# Mutating an antibody Fv against Bacillus anthracis pXO2-32

The target is the uncharacterized Bacillus anthracis protein pXO2-32, or possibly one domain of it. Every structure and binding change described here is a computational prediction, not an observation.

Target sequence: CGGSSVPYKKDDTYKDSKDNFITITAENEWRVKGSQNSEANYKVESTEYKGDSHSVVAISVKEKINGSDPLLVVNDYHYYILSPRENGFSLTPIGTSHPNSAQWKEFQEGFKGANDKEEFLKKEVANVNKQNIFKKTN

Starting design: VH: QVQLVQSGAEVKKPGASVKVSCKASGYNFTYYSMNWVRQAPGQGLEWMGEIGVLLEGTYYDEKFQGRVTMTRDTSISTAYMELSRLRSDDTAVYYCARGNYRPSEKSSYWGQGTTVTVSS VL: DIQMTQSPSFLSASVGDRVTITCRASQSVNSFLAWYQQKPEKAPKRLIYKASNLDSGVPSRFSGSGSGTEFTLTISSLQPEDFATYYCQQLKVDPETFGQGTKLEIK

Predicted complex (target, then binder):
């Protein structure tokens, strides 16, 4: 069966090249330890914006555990395209839930107008130069 | 309108530290990374590092590893770059520059620059 | 790290001339390359993003082309305000390195 592309197996760990470490703590919940001693619990929720293998997830901070980086804003959603990778996944940023996010609105309109949803998502990933590529560490 | 306003010029002695601020306005500060770029007198542009959004973390060029720290305070929409153990060859103009996450962004924004002079 | 090499380092030209500045990457950067103009004592101004796309408000006499490892910036008819230093920058991978610059001066 095709499953959710969101990593869900408790205690699985992932690392990207920028020293972000993800531990899966529950279905739809990640503990993330990042740079500058930052650490937070995140909610990772599926959205209706899906293709065959690529999908948009909404990521928000559930609670801040540690760190000096105030970018971790509780209850603000950040949208990413979650893409499968060998032994992992990647996240491609596309916008936020903030009321003034023109990027998210443009994405939603483009997705809804696309005939091939999977191809639309792949093109969006290819058009963004910044991605987090996570590889499983256990 | 998007603006990045940097702190004023600094004169420092070797061995000291400097912290340059970059206050952003006119856009949602949490949507975009911030890059720091410096330029020594008569020289080209040198990329120093980037502080990303949410899961991107922070990256420093190897030349500055161990001496540079880039931070943000989102409550006042301000980014910071701190460089320690200053040397005379750290004399430069330091710029902040907003990063982009979408290739369709048709504008770029830079701070006005902060001159840091390191001399005995 | 990806090294960016510009040529020429220095260019002398007259108003009305067509000029071309070249930027070569040591590895492919796909199309993630930008071009900047910098005037003395000013912050750089981006002209071109993603190799060939003109920034908002940039005159149409500027154009960019190329992909992979070879890129060009062309000014089709030089104007007095175009005398400046030009930089390319790759944005595919960190560190997002700049070329050494091309100083364009009045002949």
């Amino acid at each position: 069966c095709g499953g959710s592309s969101v990593p869900y197996k408790k205690d699985d760990t992932y690392k990207d090249s920028k020293d972000n470490f993800i531990t899966i703590t529950a279905e739809n919940e990640w503990r993330v330890k990042g740079s500058q001693n930052s650490e937070a619990n995140y909610k990772v929720e599926s959205t209706e914006y899906k293709g065959d293998s690529h999908s948009v997830v909404a990521i928000s901070v559930k609670e801040k555990i540690n760190g000096s980086d105030p970018l971790l804003v509780v209850n603000d959603y950040h949208y990413y395209i979650l893409s499968p990778r060998e032994n992992g996944f990647s996240l491609t940023p596309i916008g936020t839930s903030h009321p003034n996010s023109a990027q998210w609105k443009e994405f939603q309109e483009g997705f809804k107008g696309a005939n091939d949803k999977e191809e639309f998502l792949k093109k969006e990933v290819a058009n963004v130069n910044k991605q987090n590529i996570f590889k499983k560490t256990n | 309108q998007v603006q990045l306003v940097q702190s004023g010029a600094e004169v420092k002695k070797p061995g000291a530290s400097v912290k340059v601020s970059c206050k952003a306005s006119g856009y949602n500060f949490t949507y975009y990374s911030m890059n720091w770029v410096r330029q020594a007198p008569g020289q080209g542009l040198e990329w120093m590092g980037e502080i990303g959004v949410l899961l991107e973390g922070t990256y420093y060029d190897e030349k500055f590893q161990g001496r540079v720290t880039m931070t943000r305070d989102t409550s006042i929409s301000t980014a910071y770059m701190e460089l320690s153990r200053l040397r005379s060859d750290d004399t430069a103009v330091y710029y902040c520059a907003r990063g982009n996450y979408r290739p369709s962004e048709k504008s770029s924004y830079w701070g006005q620059g902060t001159t840091v002079t390191v001399s005995s | 790290d990806i090294q960016m090499t510009q040529s020429p380092s220095f260019l002398s030209a007259s108003v009305g001339d067509r000029v071309t500045i070249t930027c070569r990457a040591s590895q492919s950067v796909n199309s993630f390359l930008a071009w900047y103009q910098q005037k003395p004592e000013k912050a750089p101004k981006r002209l071109i993003y993603k190799a060939s796309n003109l920034d908002s408000g940039v005159p149409s006499r500027f154009s960019g082309s190329g992909s992979g490892t070879e890129f060009t910036l062309t000014i089709s008819s030089l104007q007095p305000e175009d005398f400046a230093t030009y930089y390319c920058q790759q944005l595919k991978v960190d560190p997002e390195t700049f070329g050494q610059g091309t100083k364009l001066e009045i002949k």

Numbering is sequential along each chain. Binder residues are marked VH or VL, and unmarked residues belong to the target.

The starting Fv, which is the first working design, sets its CDR-H2 loop against the target's strands. VH Leu54 lies against Tyr42, Ile59, His78 and Tyr80, and VH Leu55 against Val32. VH Tyr31 covers loop residues Thr96 and His98, while VL Phe32 covers Asn127, Val128 and Asn129. VH Glu50, VL Asp94 and VL Glu96 form salt bridges with Lys130, and VL Asp94 also pairs with Lys18.

Trial 1. Following VH Glu56Gly and VH Arg102Tyr, the target is predicted to be bound far worse than by the working design. VH Glu56 only grazes Lys18, Pro93 and Asn132, while VH Arg102, in CDR-H3, forms a salt bridge with Glu124. Tyrosine cannot keep that bridge and glycine may loosen CDR-H2, but the variant cannot be placed reliably, so its contacts are unknown.

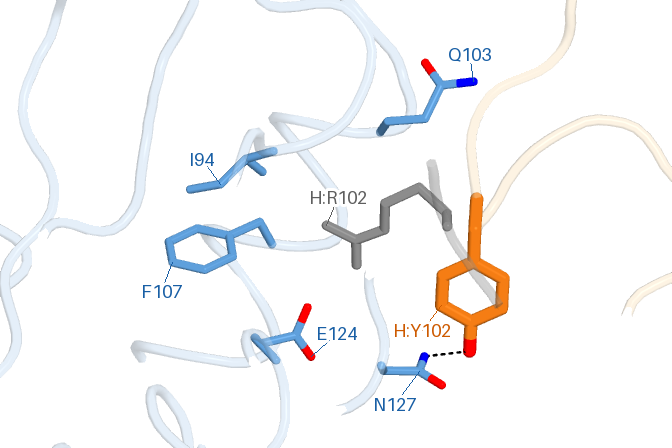
VH Arg102Tyr, with the old side chain gray, the new one orange, and target residues including Gln103, Glu124 and Asn127 blue. Each close-up shows one of several predicted models, with close polar atoms joined by dashes; the text counts only contacts that most of the models share.

Trial 2. The binder is changed by VH Leu54His, and predicted binding is impaired. The histidine hydrogen-bonds to Tyr80 and the Leu71 backbone and touches His78 and Pro93, but it leaves Tyr42 and Ile59, and the Fv shifts. Polar bonds apparently do not repay the loss of a hydrophobic side chain here.

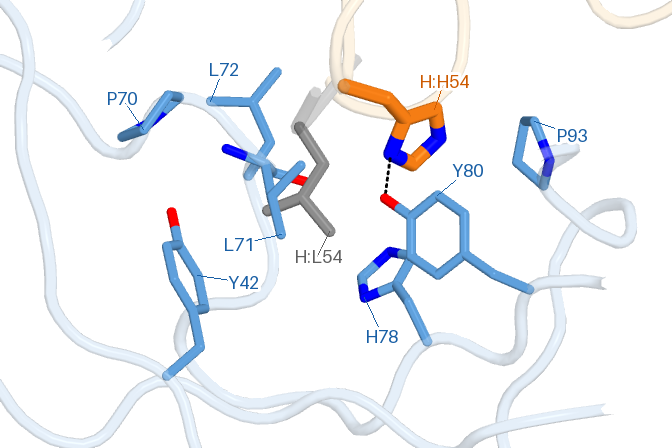
VH Leu54His among target Tyr42, Leu71, His78, Tyr80 and Pro93.

Trial 3. In the variant with VH Tyr31Thr and VH Thr58Gln, the modelled hold on the target is about unchanged. In CDR-H1, the shorter VH Thr31 keeps Thr96 but loses His98. In CDR-H2, VH Gln58 rests against Gln36 instead of hydrogen-bonding to it. New contacts, including a salt bridge from VH Glu50 to Lys18, may compensate. Neither mutation is kept.

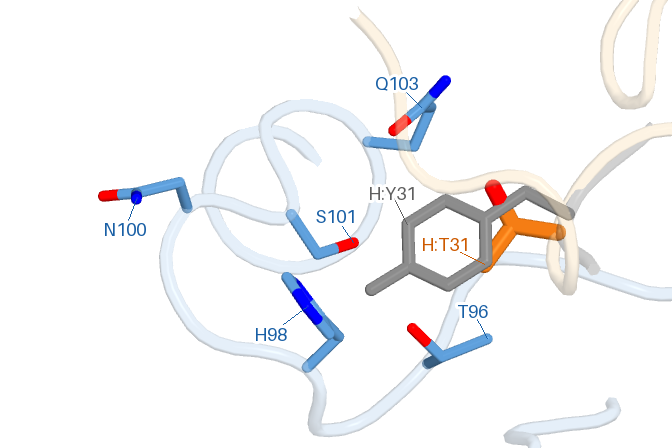
VH Tyr31Thr beside target Thr96, His98 and Gln103.

Trial 4. For VH Val53Tyr with VL Phe32His, the predicted outcome is a loss of affinity. VH Tyr53 reaches His78, where valine only brushes Leu71 and Tyr80. In CDR-L1, however, VL His32 gives up the phenylalanine's close fit on Asn127, Val128 and Asn129, and VL Lys50 loses its hydrogen bond to Asn127. The smaller, more polar ring may suit this patch poorly, though either mutation could be responsible.

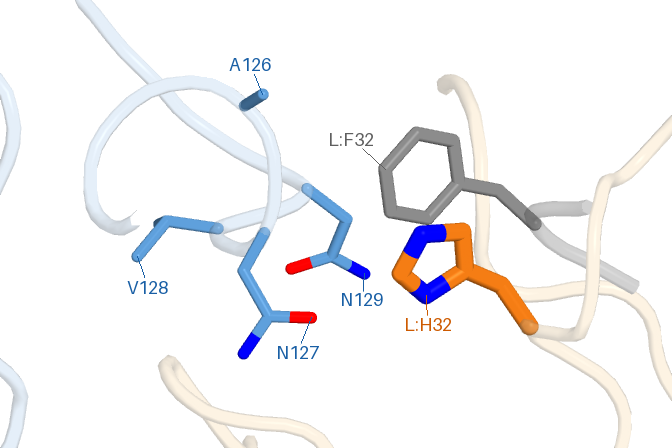
VL Phe32His beside target Ala126, Asn127, Val128 and Asn129.

Trial 5. According to the prediction, VH Glu56Phe and VH Arg102Tyr make the binder better at holding the target. Unlike the loosely engaged glutamate, VH Phe56 nestles against Asn20, Leu91, Asn132 and Phe134. VH Tyr102 trades the Glu124 salt bridge for contact with Gly95 and Gln103. Trial 1 has the same tyrosine, so phenylalanine clearly outperforms glycine at VH 56, probably by covering hydrophobic strand surface. Both mutations enter the working design.

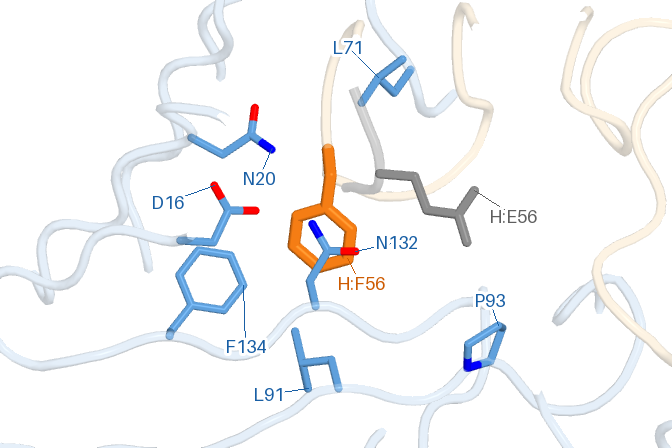
VH Glu56Phe among target Asn20, Leu91, Pro93, Asn132 and Phe134.

Trial 6. If VH Leu54Trp and VH Phe56Tyr are engineered in, the binder is expected to be about as tight a partner as before. VH Trp54 spreads over Tyr42, Ile59, Leu71, Tyr80 and Leu91, where leucine meets Tyr80 and Pro93. VH Tyr56 leaves Leu91 and Phe134 and hydrogen-bonds to the backbone of Lys130 and Gln131. Gains and losses may cancel, and the working design stands.

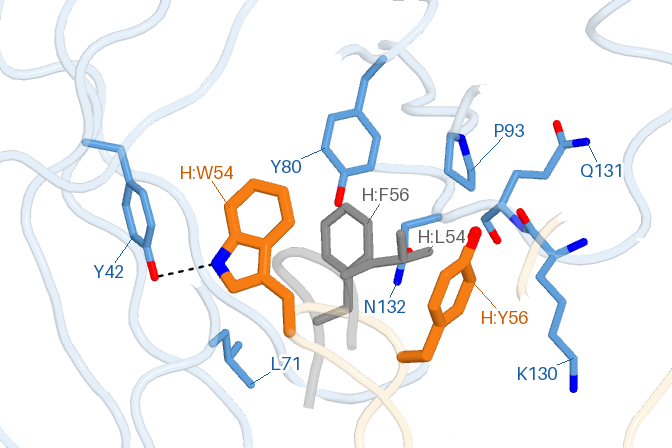
VH Phe56Tyr and VH Leu54Trp with target Tyr42, Leu71, Tyr80, Lys130 and Gln131.

Trial 7. Following VL Leu91Asp, the target is predicted to be bound better than by the working design. This CDR-L3 position keeps its backbone hydrogen bond to Asn129, and aspartate adds a side-chain bond that leucine cannot make. Nearby, VL Asp94 settles against Lys18. The gain belongs to this single mutation, plausibly because a small acid suits the polar loop around Asn129 and Lys130. It is carried forward.

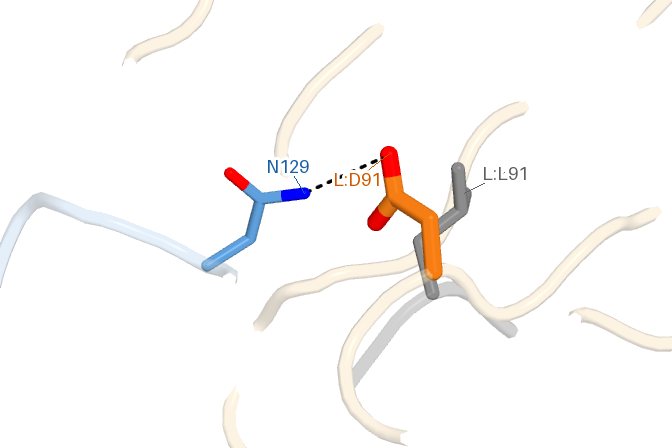
VL Leu91Asp beside target Asn129.

Trial 8. The binder is changed by VH Tyr102Val and VL Asp94Trp, and modelled binding is severely impaired. VH Val102 keeps Gly95 but exchanges Val128 for Pro93. In CDR-L3, VL Trp94 leans on Lys130 but cannot replace the aspartate's salt bridges to Lys18 and Lys130. The Fv moves, and VH Glu50 also loses its bridge to Lys130. Broken charge pairing is a likely cause, although the valine may contribute.

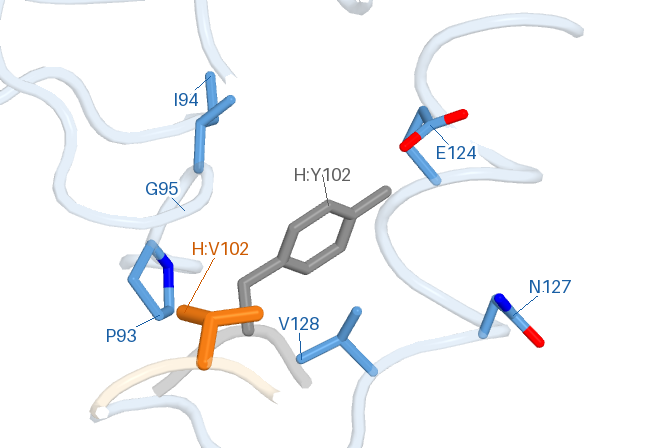
VH Tyr102Val near target Pro93, Gly95 and Val128.

Trial 9. In the variant with VH Leu55Tyr and VL Asp91His, the computed hold is weaker. VH Leu55 sits among Val32, Tyr42, Ile59 and Tyr80, whereas tyrosine lies by Lys18 and Asn20 in a shifted complex. VL His91 preserves the hydrogen bonding to Asn129. This suggests that tyrosine fits the leucine's site badly, though losing the acidic VL side chain may matter too.

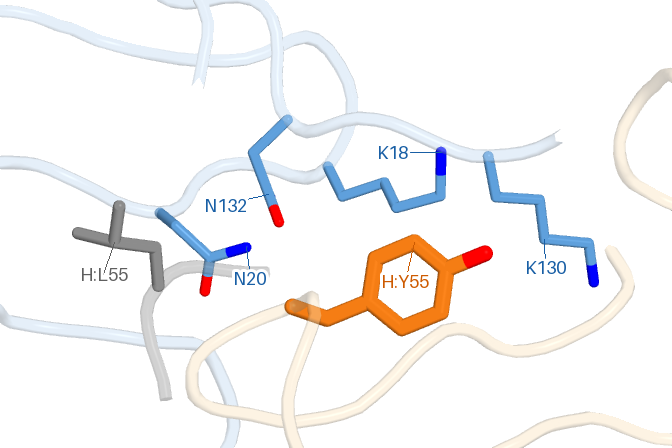
VH Leu55Tyr near target Lys18, Asn20, Lys130 and Asn132, with the old binder laid onto the new pose.

Trial 10. For VH Ser33Asp with VL Lys92Asn, the predicted outcome is a gain of affinity. VH 33, in CDR-H1, makes no lasting target contact as either residue. In CDR-L3, VL Lys92 only skims Asn129 and Lys130, while VL Asn92 forms a backbone-to-backbone hydrogen bond with Lys130. Both mutations make the binder more negative, which may suit the target's lysines, but their effects cannot be separated. Both join the working design.

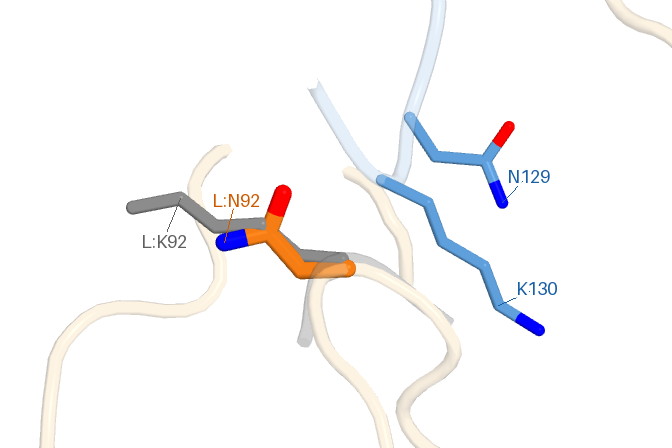
VL Lys92Asn beside target Asn129 and Lys130.

Trial 11. According to the prediction, VH Phe56Gln and VL Asn92Lys make the binder worse at holding the target. VH Gln56 hydrogen-bonds to Asn132 and, through its backbone, to Lys18, but abandons the ring's contacts with Asn20, Ile22, Val32, Leu91 and Phe134. Restoring VL Lys92 removes the backbone bond to Lys130. Either loss could explain the decline.

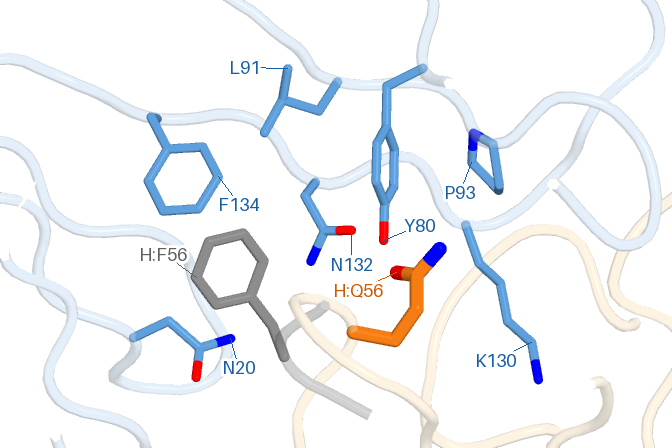
VH Phe56Gln among target Asn20, Leu91, Asn132 and Phe134.

Trial 12. If VH Phe56Gly and VL Asp91Asn are introduced, the target is expected to find the binder a far looser partner. VL Asn91 retains the backbone bond to Asn129. VH Gly56 has no side chain to cover Ile22, Val32, Leu91 and Phe134, and the Fv is displaced. As in trial 1, glycine here accompanies a large loss, perhaps through both missing bulk and added loop flexibility.

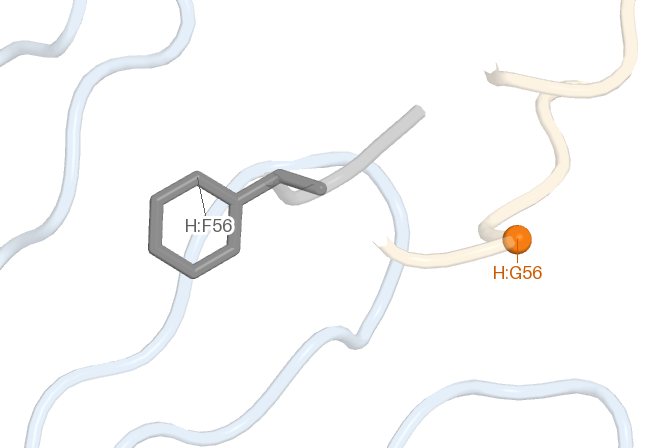
VH Phe56Gly, with the old binder laid onto the new pose and no target residue near enough to draw.

Trial 13. Following VH Leu54Phe and VL Asn92Thr, the target is predicted to be bound about as well as by the working design. VH Leu54 now rests on Pro93, whereas phenylalanine reaches Tyr42, Ile59, Ser60, Val61, His78 and Tyr80. VL Thr92 loses the backbone bond to Lys130. The effects may offset each other or both be small, and neither mutation is kept.

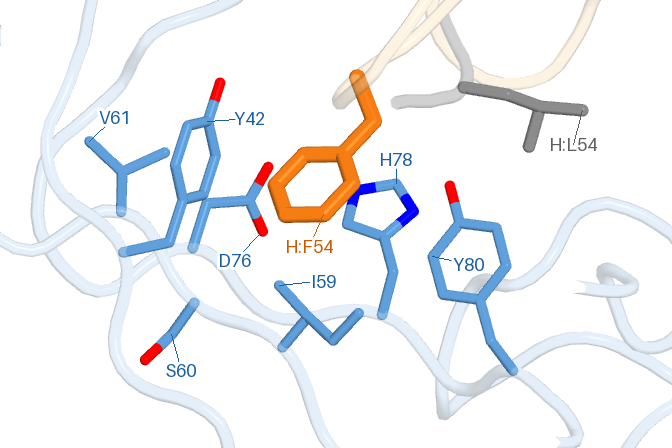
VH Leu54Phe among target Tyr42, Ile59, Val61, His78 and Tyr80.

Trial 14. The binder is changed by VH Tyr101His and VL Asp91Glu, with essentially no net effect on computed binding. In CDR-H3, VH His101 touches Pro93 in place of the tyrosine's Gly95 and Thr96. VL Glu91 keeps the negative charge and the backbone bond to Asn129. These fairly conservative exchanges seem tolerated together, but are not adopted.

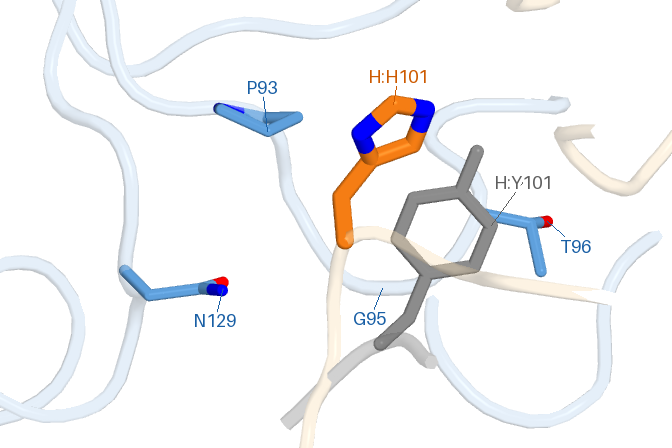
VH Tyr101His near target Pro93, Gly95, Thr96 and Asn129.

Trial 15. In the VH Tyr59Glu variant, the predicted hold on the target is weaker. This CDR-H2 tyrosine lies against Lys18, while glutamate hardly reaches it and forms no salt bridge. VH Phe56 also loses touch with Ile22. The ring probably offers a surface for the lysine's long carbon chain, so an acid near a lysine is not automatically an improvement.

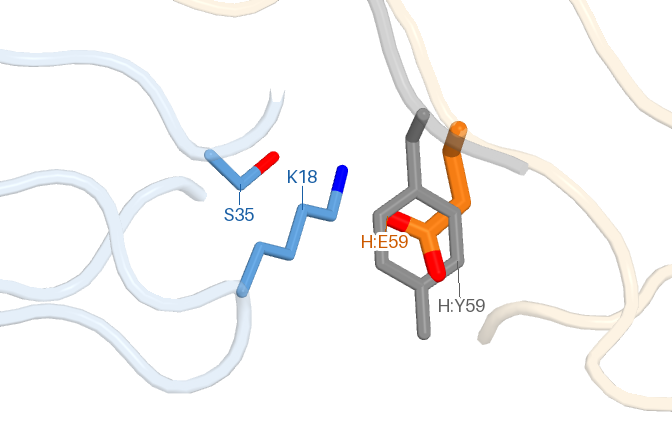
VH Tyr59Glu beside target Lys18 and Ser35.

Trial 16. For VH Tyr59Thr with VH Tyr102Met, the predicted outcome is a loss of affinity. VH Thr59 still contacts Lys18, and VH Met102 meets Gly95 and Val128 instead of the tyrosine's Asn129. VH Leu55 parts from Tyr80. Both mutations remove aromatic rings, but the contacts do not single out a cause.

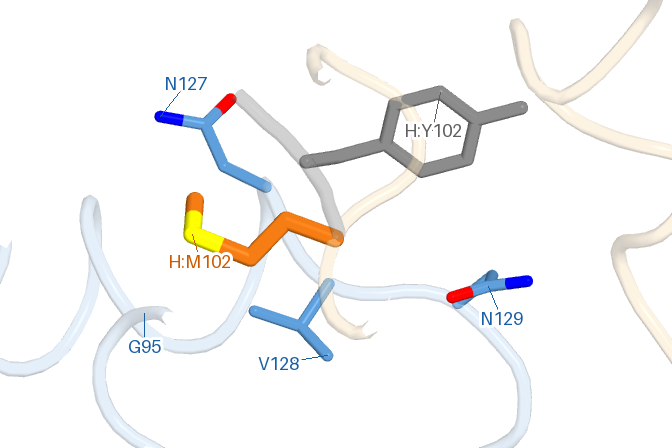
VH Tyr102Met near target Gly95, Asn127, Val128 and Asn129.

Trial 17. According to the prediction, VH Asn35Tyr and VH Ser104His make the binder little better or worse at holding the target. In CDR-H1, VH Tyr35 loses the asparagine's faint contact with Lys130. In CDR-H3, where serine only grazes Gln103, VH His104 lies against Gln103 and hydrogen-bonds to Glu106. The added contacts bring no evident benefit, and the working design stands.

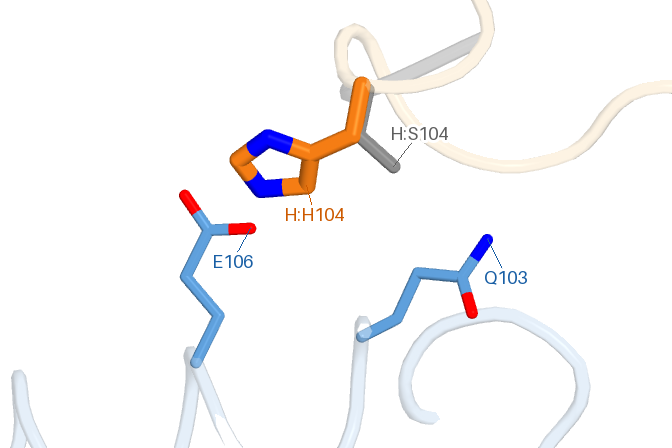
VH Ser104His beside target Gln103 and Glu106.

The best design overall is the one from trial 10, carrying VH Ser33Asp, VH Glu56Phe, VH Arg102Tyr, VL Leu91Asp and VL Lys92Asn. It is predicted to bind far better than the start, and its interface is modelled with confidence.

Final design: VH: QVQLVQSGAEVKKPGASVKVSCKASGYNFTYYDMNWVRQAPGQGLEWMGEIGVLLFGTYYDEKFQGRVTMTRDTSISTAYMELSRLRSDDTAVYYCARGNYYPSEKSSYWGQGTTVTVSS VL: DIQMTQSPSFLSASVGDRVTITCRASQSVNSFLAWYQQKPEKAPKRLIYKASNLDSGVPSRFSGSGSGTEFTLTISSLQPEDFATYYCQQDNVDPETFGQGTKLEIK

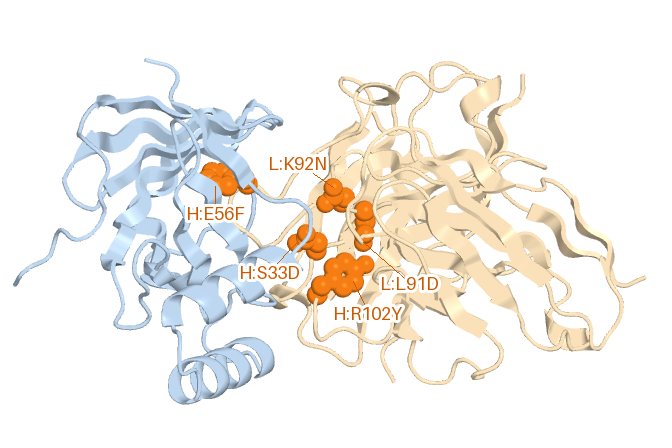
The whole final complex, with the target pale blue, the binder pale orange, and side chains that differ from the start as orange spheres.

The predictions favor a binder that brings hydrophobic side chains to the target's strands. Phenylalanine at VH 56 covers Ile22, Val32, Leu91 and Phe134, and leucine at VH 55 fits against Tyr42, Ile59 and Tyr80. Leucine suffices at VH 54, where phenylalanine and tryptophan are tolerated in paired mutations without a net gain. Around this core, the predictions favor keeping tyrosine at VH 59 against Lys18 and, on evidence from paired mutations only, tyrosine at VH 102 and phenylalanine at VL 32.

Near Asn129 and Lys130, they favor acidic and polar residues. VH Glu50, VL Asp94 and VL Glu96 supply salt bridges, while VL Asp91 and VL Asn92 hydrogen-bond to the loop, the latter's benefit being inseparable from that of VH Asp33.

They disfavor histidine at VH 54 and glutamate at VH 59, each tested alone. Paired mutations also argue against glycine or glutamine at VH 56, tyrosine at VH 55, lysine at VL 92 and tryptophan at VL 94. Extra contacts alone do not ensure better predicted binding, especially when they cost hydrophobic packing or an existing charge pair with the target's lysines.